# Nanobody variants against serine--tRNA ligase

The target was serine--tRNA ligase from a Marine Group I thaumarchaeote.

Target sequence: MKNRQRKNLRRQGAIERIEPTIEKYEKILPAEKELLKLMRKEKDLPPNNIPMMEKKIKQFEKKLERAKNTLENTKANLNG

Starting nanobody, numbered sequentially: QVQLQESGGGLVQPGGSLRLSCAASGSGYTIDNMGWYRQDPGKGRELVALINSFGFPSYAGSVKGRFTISRDNAKNTVYLEMSSLKPEDTAVYYCNAFAKDSSGTTRVFWGQGTQVTVSS

Here is the predicted structure of the unmutated complex.
């Protein structure tokens, strides 16, 4: 098998791994944002929860952005 | 009303393991998010772990890598598997749940707490 065909096979494999991860994060992220809204409204919860959840949501947003960029770059490199 | 019933607390040596369970029951509510908190005497409650209805967990930094939260949506039950336990994990552990009533209003419900003591 030629080197070009081998590279494209690896890129297709990477795409198949990345797309389900993006789909999962796109479902999780709105649910976590809704939870944060509820936590802010509930006076009986420890206030330390809010910074922890905000940090987690930012980390997820960064991971999602990186995954989308990687997917876009990998697709752009397929067959040239 | 939602009732939360905790179980699985106890005395364990450092390095040991425990599994906490919390079952939610009641009518007129849909259980959404569930979680575990802990409290030392004379201090406020602190978050340990949360899990949403999709099964996605969040952890406090002090327990990440040692504790695992999971849930069984069919049973409305949340679990906390605790491993590599340390004396500083000693606390009363409370389950909570966010639940939505038929009007769409969300309320927070708490369990009675279960004692976890990590001591040699």
């Amino acid at each position: 098998m030629k080197n070009r065909q081998r590279k494209n096979l690896r890129r297709q494999g990477a795409i198949e791994r990345i797309e389900p991860t993006i789909e999962k994060y796109e479902k999780i992220l709105p649910a976590e944002k809704e939870l944060l809204k509820l936590m802010r409204k509930e006076k009986d919860l420890p206030p330390n929860n809010i910074p922890m959840m905000e940090k987690k949501i930012k980390q997820f947003e960064k991971k999602l952005e990186r995954a989308k960029n990687t997917l876009e770059n990998t697709k752009a490199n397929l067959n040239g | 009303q939602v009732q939360l019933q905790e179980s699985g607390g106890g005395l364990v040596q450092p390095g040991g393991s425990l599994r906490l369970s919390c079952a939610a029951s009641g009518s007129g509510y849909t259980i959404d998010n569930m979680g575990w908190y802990r409290q030392d005497p004379g201090k406020g409650r602190e978050l340990v772990a949360l899990i949403n209805s999709f099964g996605f967990p969040s952890y406090a930094g002090s327990v990440k890598g040692r504790f695992t939260i999971s849930r069984d949506n069919a049973k409305n039950t949340v679990y906390l598997e605790m491993s590599s336990l340390k004396p500083e994990d000693t606390a009363v552990y409370y389950c909570n749940a966010f639940a939505k009533d038929s009007s769409g209003t969300t309320r927070v419900f708490w369990g009675q707490g279960t004692q976890v003591t990590v001591s040699s």

All structures and binding effects described here were predicted computationally, not measured in a laboratory.

## F56M/T106F

F56M/T106F ranked far higher than the starting nanobody, which had no reliable placement on the target, and became the template. In CDR2, Met56 lay against target Tyr25, Ile28 and Phe60, while Phe106 in CDR3 met target Leu38. Hydrophobic packing probably helped, though neither mutation was tested alone.

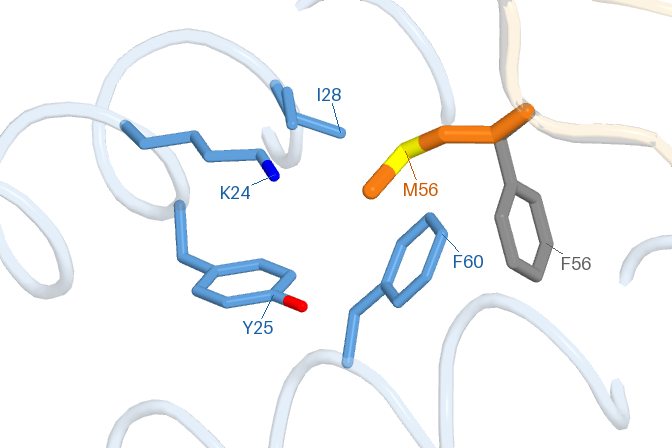
F56M (old side chain gray, new orange) with target Lys24, Tyr25, Ile28 and Phe60 (blue), the old binder overlaid on the new pose. In every panel, a dashed line is a polar contact in that particular model; only those that persist from model to model count as bonds in the text.

## L50F/S58H/Y59M

The predicted effect of L50F/S58H/Y59M in CDR2 was negative. Phe50 gave up leucine's contact with target Met52, kept Met53 and reached Met39 and Asn49. His58 added a hydrogen bond to target Glu32, from which binder Asn52 withdrew. The contacts do not clearly explain the decline.

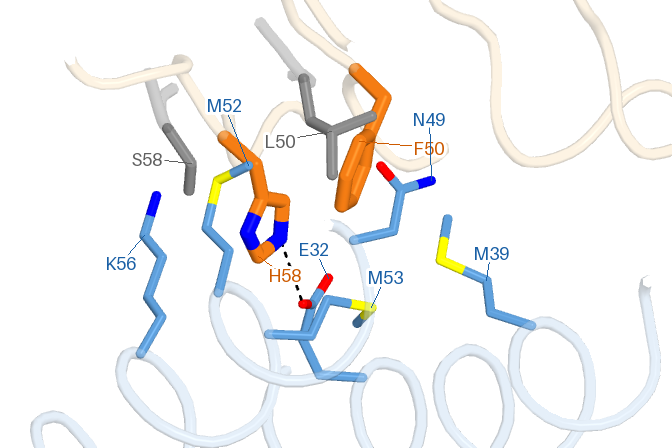
L50F/S58H near target Glu32, Met39, Met52 and Met53.

## L50R/Y59F/F98D

L50R/Y59F/F98D ranked far lower, with no dependable binding mode. In the template, Leu50 rested on target Met52 and Met53, and Phe98 in CDR3 on target Leu35, Met39 and Leu45. Charged replacements probably suited these nonpolar surfaces poorly.

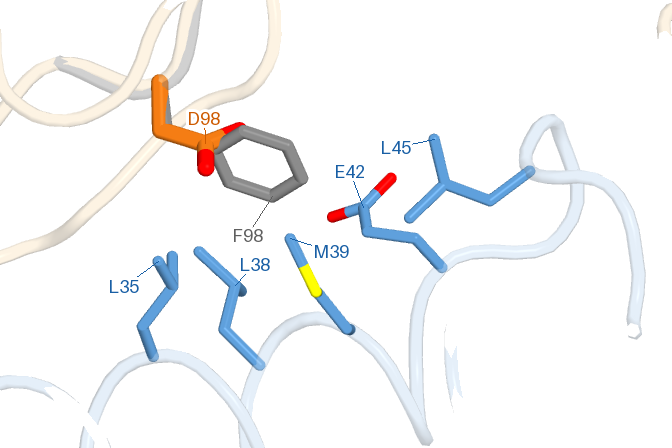
F98D overlaid on the template pose, with target Leu35, Met39 and Leu45.

## F54S/Y59R

F54S/Y59R was computed to be unfavorable. In CDR2, Phe54 had covered target Lys27 and Ile28, whereas the smaller serine reached only Ile28. Arg59, like the tyrosine, only grazed target Met52. Binder Leu50 also lost target Met53, so reduced packing may explain the result.

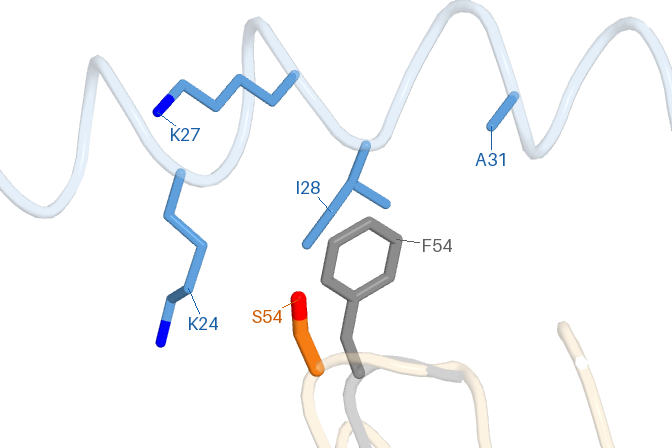
F54S beside target Lys27 and Ile28.

## L50G/S58V

L50G/S58V had a strongly negative predicted effect, and the binder could not be placed reliably. Both original residues had touched target Met52. Glycine removed the side chain that also covered target Met53, and valine removed a hydroxyl; either could have mattered.

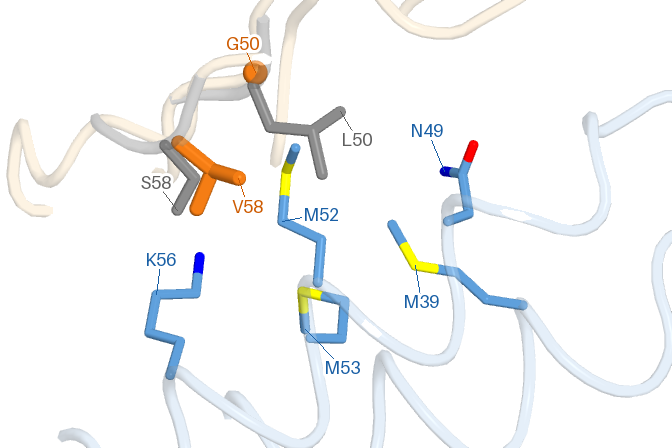
L50G/S58V overlaid on the template pose, with target Met52 and Met53.

## F54D/M56F/R107K

F54D/M56F/R107K ranked far higher and became the template. Asp54 kept the contact with target Ile28, added Tyr25 and formed a salt bridge to Lys24. The restored Phe56 left target Tyr25 and Ile28, where methionine had sat, to lie along Lys56, Gln59, Phe60 and Lys63.

In CDR1, Asn33 gained hydrogen bonds to target Glu32 and Lys56, although binder Asp32 approached the like charge of that glutamate. Binder residue 107 made no lasting contact in either form. The CDR2 pair therefore seems the likelier cause, offering a carboxylate and an aromatic ring to a patch mixing lysines with hydrophobic residues.

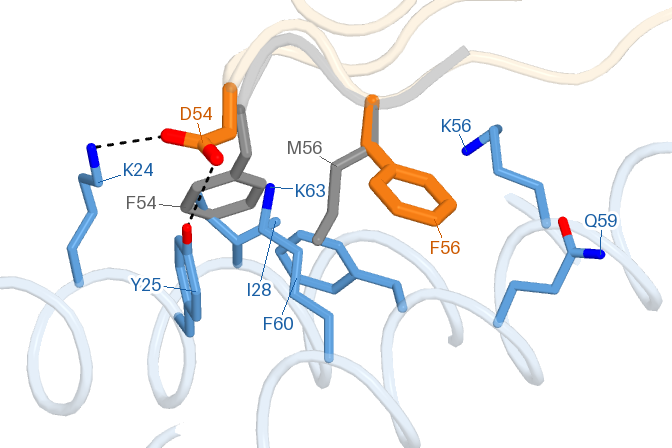
F54D/M56F with target Lys24, Tyr25, Phe60 and Lys63, the old binder overlaid on the new pose.

## P57H/Y59F

P57H/Y59F was computed to be strongly unfavorable. Both CDR2 positions stayed peripheral: His57 brushed target Lys56, as proline had, and also Gln59, while Phe59 skimmed target Met52. These contacts do not explain the drop, though proline may have supported the loop's shape.

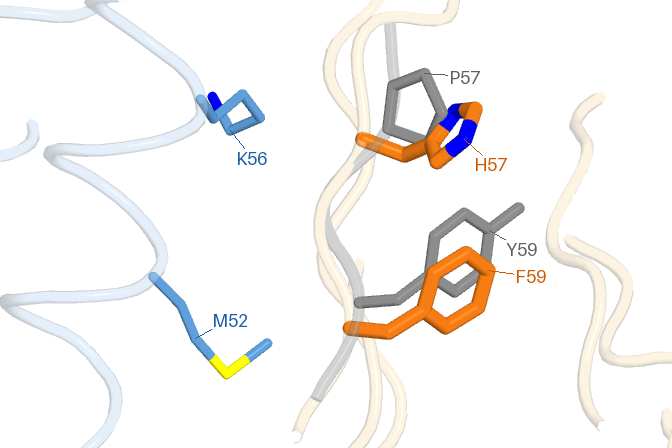
P57H/Y59F near target Met52 and Lys56.

## N52G/V108T

With N52G/V108T, the design ranked lower. Asn52 in CDR2 had leaned on target Glu32, whereas glycine only grazed target Lys56. Thr108 in CDR3 kept valine's contact with target Glu42. The bonds from binder Asn33 to target Lys56 and binder Asp54 to target Lys24 disappeared, perhaps because glycine loosened CDR2.

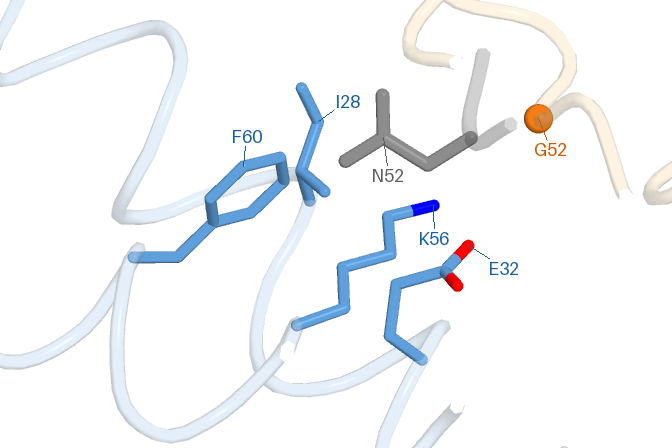
N52G near target Glu32 and Lys56.

## D54Y/S58D/F106Q

For D54Y/S58D/F106Q, the predicted effect was strongly negative, and the pose moved. Tyr54 traded the salt bridge to target Lys24 for contact with Ala31. Asp58 lost serine's hydrogen bond to the target Met52 backbone and sat near Glu32, where repulsion is plausible. Gln106 kept target Leu38 but lost Glu34 and Leu35.

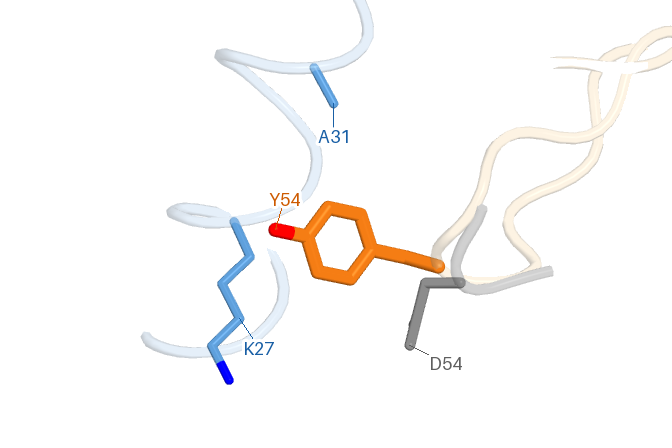
D54Y with target Lys27 and Ala31, the old binder overlaid on the new pose.

## S58H/Y59L/F98L

S58H/Y59L/F98L ranked far lower and gave no trustworthy complex. Phe98 had spanned target Leu35, Leu38, Met39 and Leu45, a patch that leucine may be too small to fill. The Ser58 hydroxyl was removed too, so the cause remains unresolved.

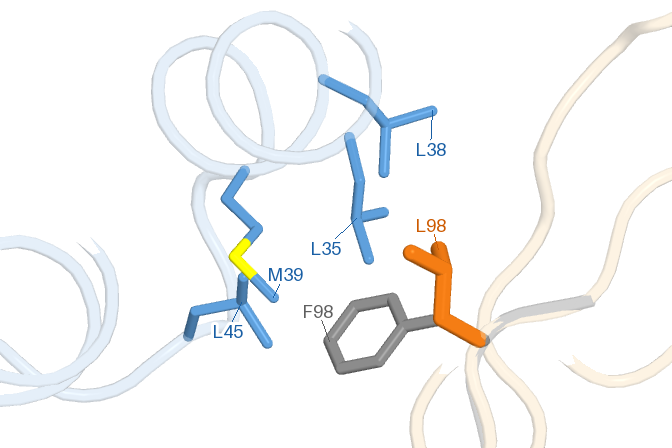
F98L overlaid on the template pose, with target Leu35, Leu38, Met39 and Leu45.

## L50D/Y59L

L50D/Y59L was computed to be highly unfavorable. Asp50 replaced leucine's packing against target Met53 and Lys56 with a salt bridge to that lysine, while Leu59 stayed marginal. Binder Asn33 and Ser58 lost their hydrogen bonds to target Glu32 and Met52, respectively. The new charge pair apparently could not offset these losses.

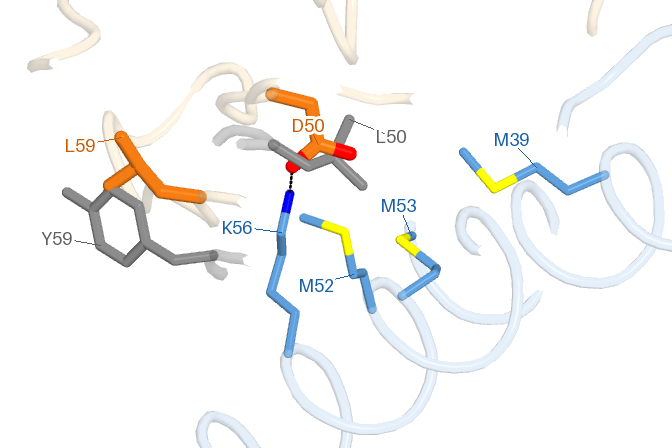
L50D/Y59L near target Met52, Met53 and Lys56.

## N33T/Y59W

A large negative effect was predicted for N33T/Y59W. Thr33 stayed against target Leu35 but lacked asparagine's hydrogen bonds to Glu32 and Lys56, possibly because its hydroxyl has less reach. Trp59 hardly touched target Met52 despite its bulk.

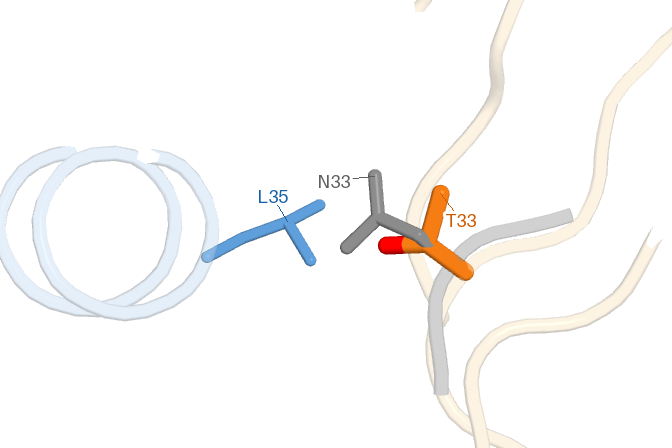
N33T with target Leu35, the old binder overlaid on the new pose.

## S58Y/F106N

S58Y/F106N ranked far lower, leaving the binder's position uncertain. Tyrosine may have crowded the site where Ser58 bonded to the target backbone. Small, polar asparagine was probably a poor substitute for Phe106 against target Leu35 and Leu38.

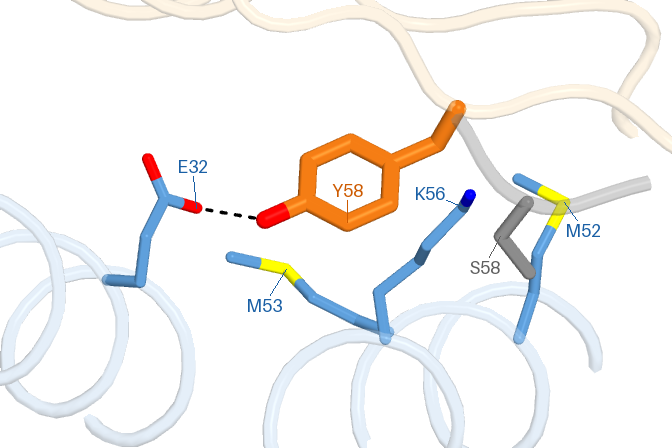
S58Y near target Glu32, Met52, Met53 and Lys56.

## K100Q/G104R/F106M

The CDR3 variant K100Q/G104R/F106M was computed to be strongly unfavorable. Gln100 lost lysine's salt bridge to target Glu34, and Arg104 found no stable partner. Met106 reached only target Leu38, where the ring had also covered Glu34 and Leu35, suggesting that a broad side chain fits better.

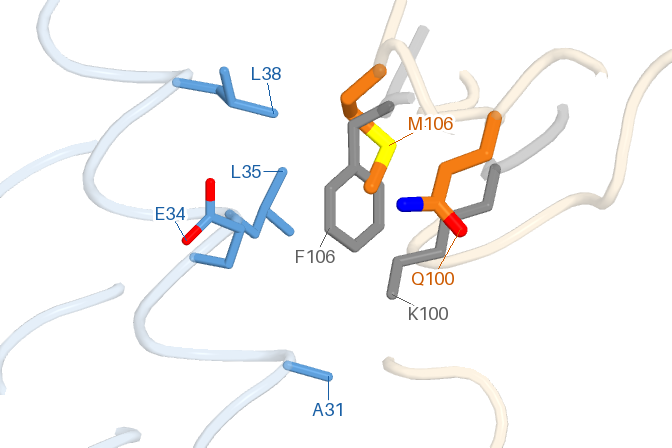
K100Q/F106M near target Glu34, Leu35 and Leu38.

## D32I/K100H/F106H

D32I/K100H/F106H ranked far lower, in an altered pose. Ile32 removed a negative charge near target Glu32 but only brushed Leu35. His100 lost the salt bridge to target Glu34, and His106 retained only target Leu38. Binder Asn33 also lost its hydrogen bonds, so any relief from repulsion was apparently outweighed.

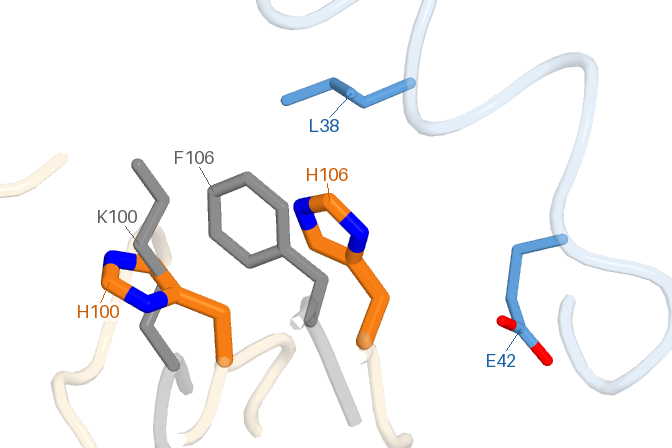
K100H/F106H with target Leu38 and Glu42, the old binder overlaid on the new pose.

## N33D/K100T

The predicted effect of N33D/K100T was positive, and it became the template. Asp33 turned the hydrogen bond to target Lys56 into a salt bridge and added contact with Met53, although it now faced the like charge of Glu32. Thr100 gave up the salt bridge to target Glu34. Pairing with Lys56 plausibly outweighed both costs, but the mutations were not separated.

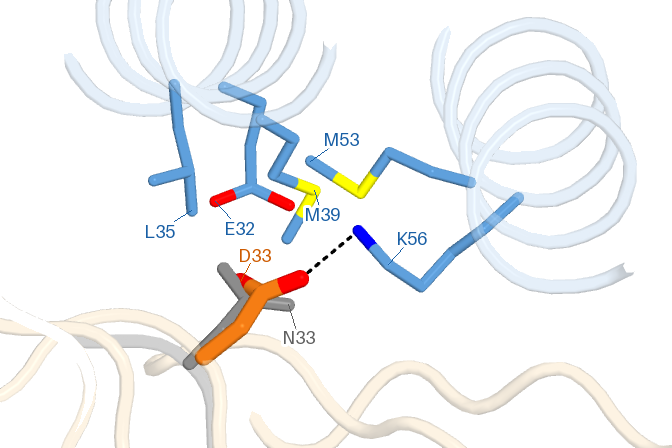
N33D among target Glu32, Leu35, Met53 and Lys56.

## L50Y/D54I

L50Y/D54I ranked far lower and had no reliable pose. Asp54 had bridged target Lys24 and Lys63 in this template, which isoleucine cannot do. Tyrosine may also have been too bulky for Leu50's place against target Met53 and Lys56.

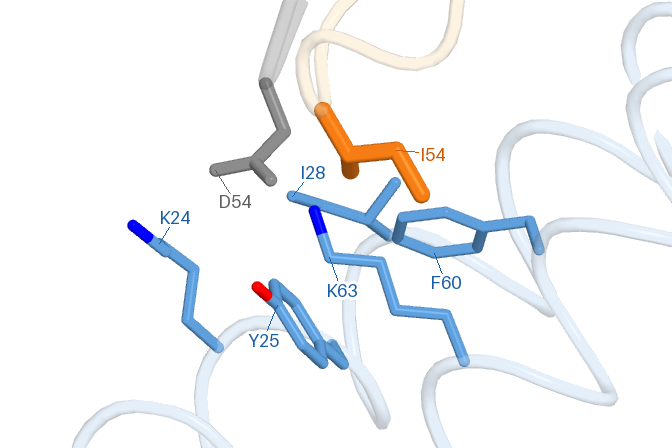
D54I overlaid on the template pose, with target Lys24, Tyr25, Ile28 and Lys63.

## D33N/D54F

D33N/D54F was computed to be unfavorable. Asn33 recovered hydrogen bonds to target Glu32 and Lys56, and Phe54 rested on target Lys24, Tyr25, Ile28 and Phe60. Both aspartates' salt bridges were lost, suggesting that charge pairing served this lysine-rich face better.

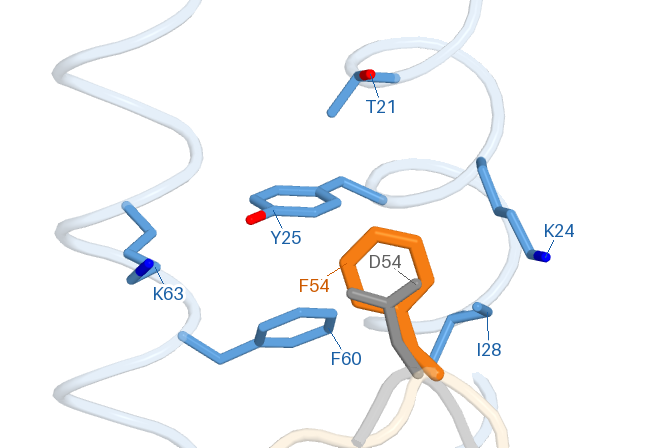
D54F among target Lys24, Tyr25, Ile28 and Phe60.

## N33D/F54D/K100T/T106F/R107K

The best design carried N33D/F54D/K100T/T106F/R107K, with position 56 back at phenylalanine. It ranked far higher than the start and had a confidently predicted interface.

Final sequence: QVQLQESGGGLVQPGGSLRLSCAASGSGYTIDDMGWYRQDPGKGRELVALINSDGFPSYAGSVKGRFTISRDNAKNTVYLEMSSLKPEDTAVYYCNAFATDSSGTFKVFWGQGTQVTVSS

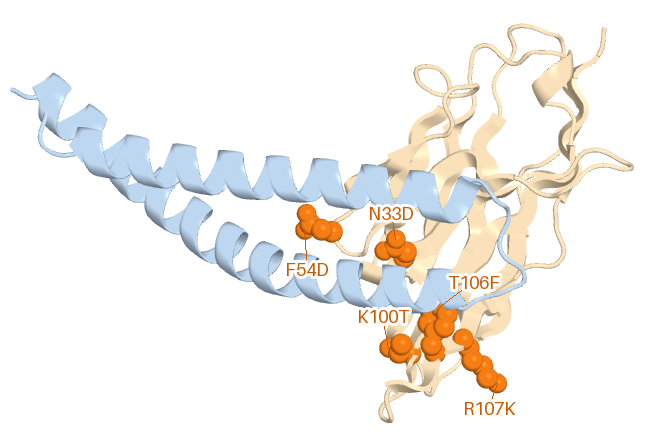
The final complex, with the target pale blue, the binder pale orange and side chains differing from the start as orange spheres.

The predictions favored aspartates facing the target's lysines: binder Asp33 at target Lys56, and binder Asp54 at target Lys24 and Lys63. They also favored hydrophobic coverage, with Phe98 and Phe106 over the target's Leu35/Leu38/Met39 patch, Phe56 beside target Phe60, and Leu50 against target Met53. Small, polar Ser58 bonded to the target Met52 backbone, while framework Tyr37 and the Leu47 backbone bonded to target Asn49 and Asn48, respectively.

The predictions argued against replacing binder Leu50, Ser58, Phe98 or Phe106, or removing the charges at 33 and 54, although this evidence came from combined mutations. No substitution at binder position 59 produced a substantial contact, and the salt bridge to target Glu34 appeared dispensable alongside Asp33.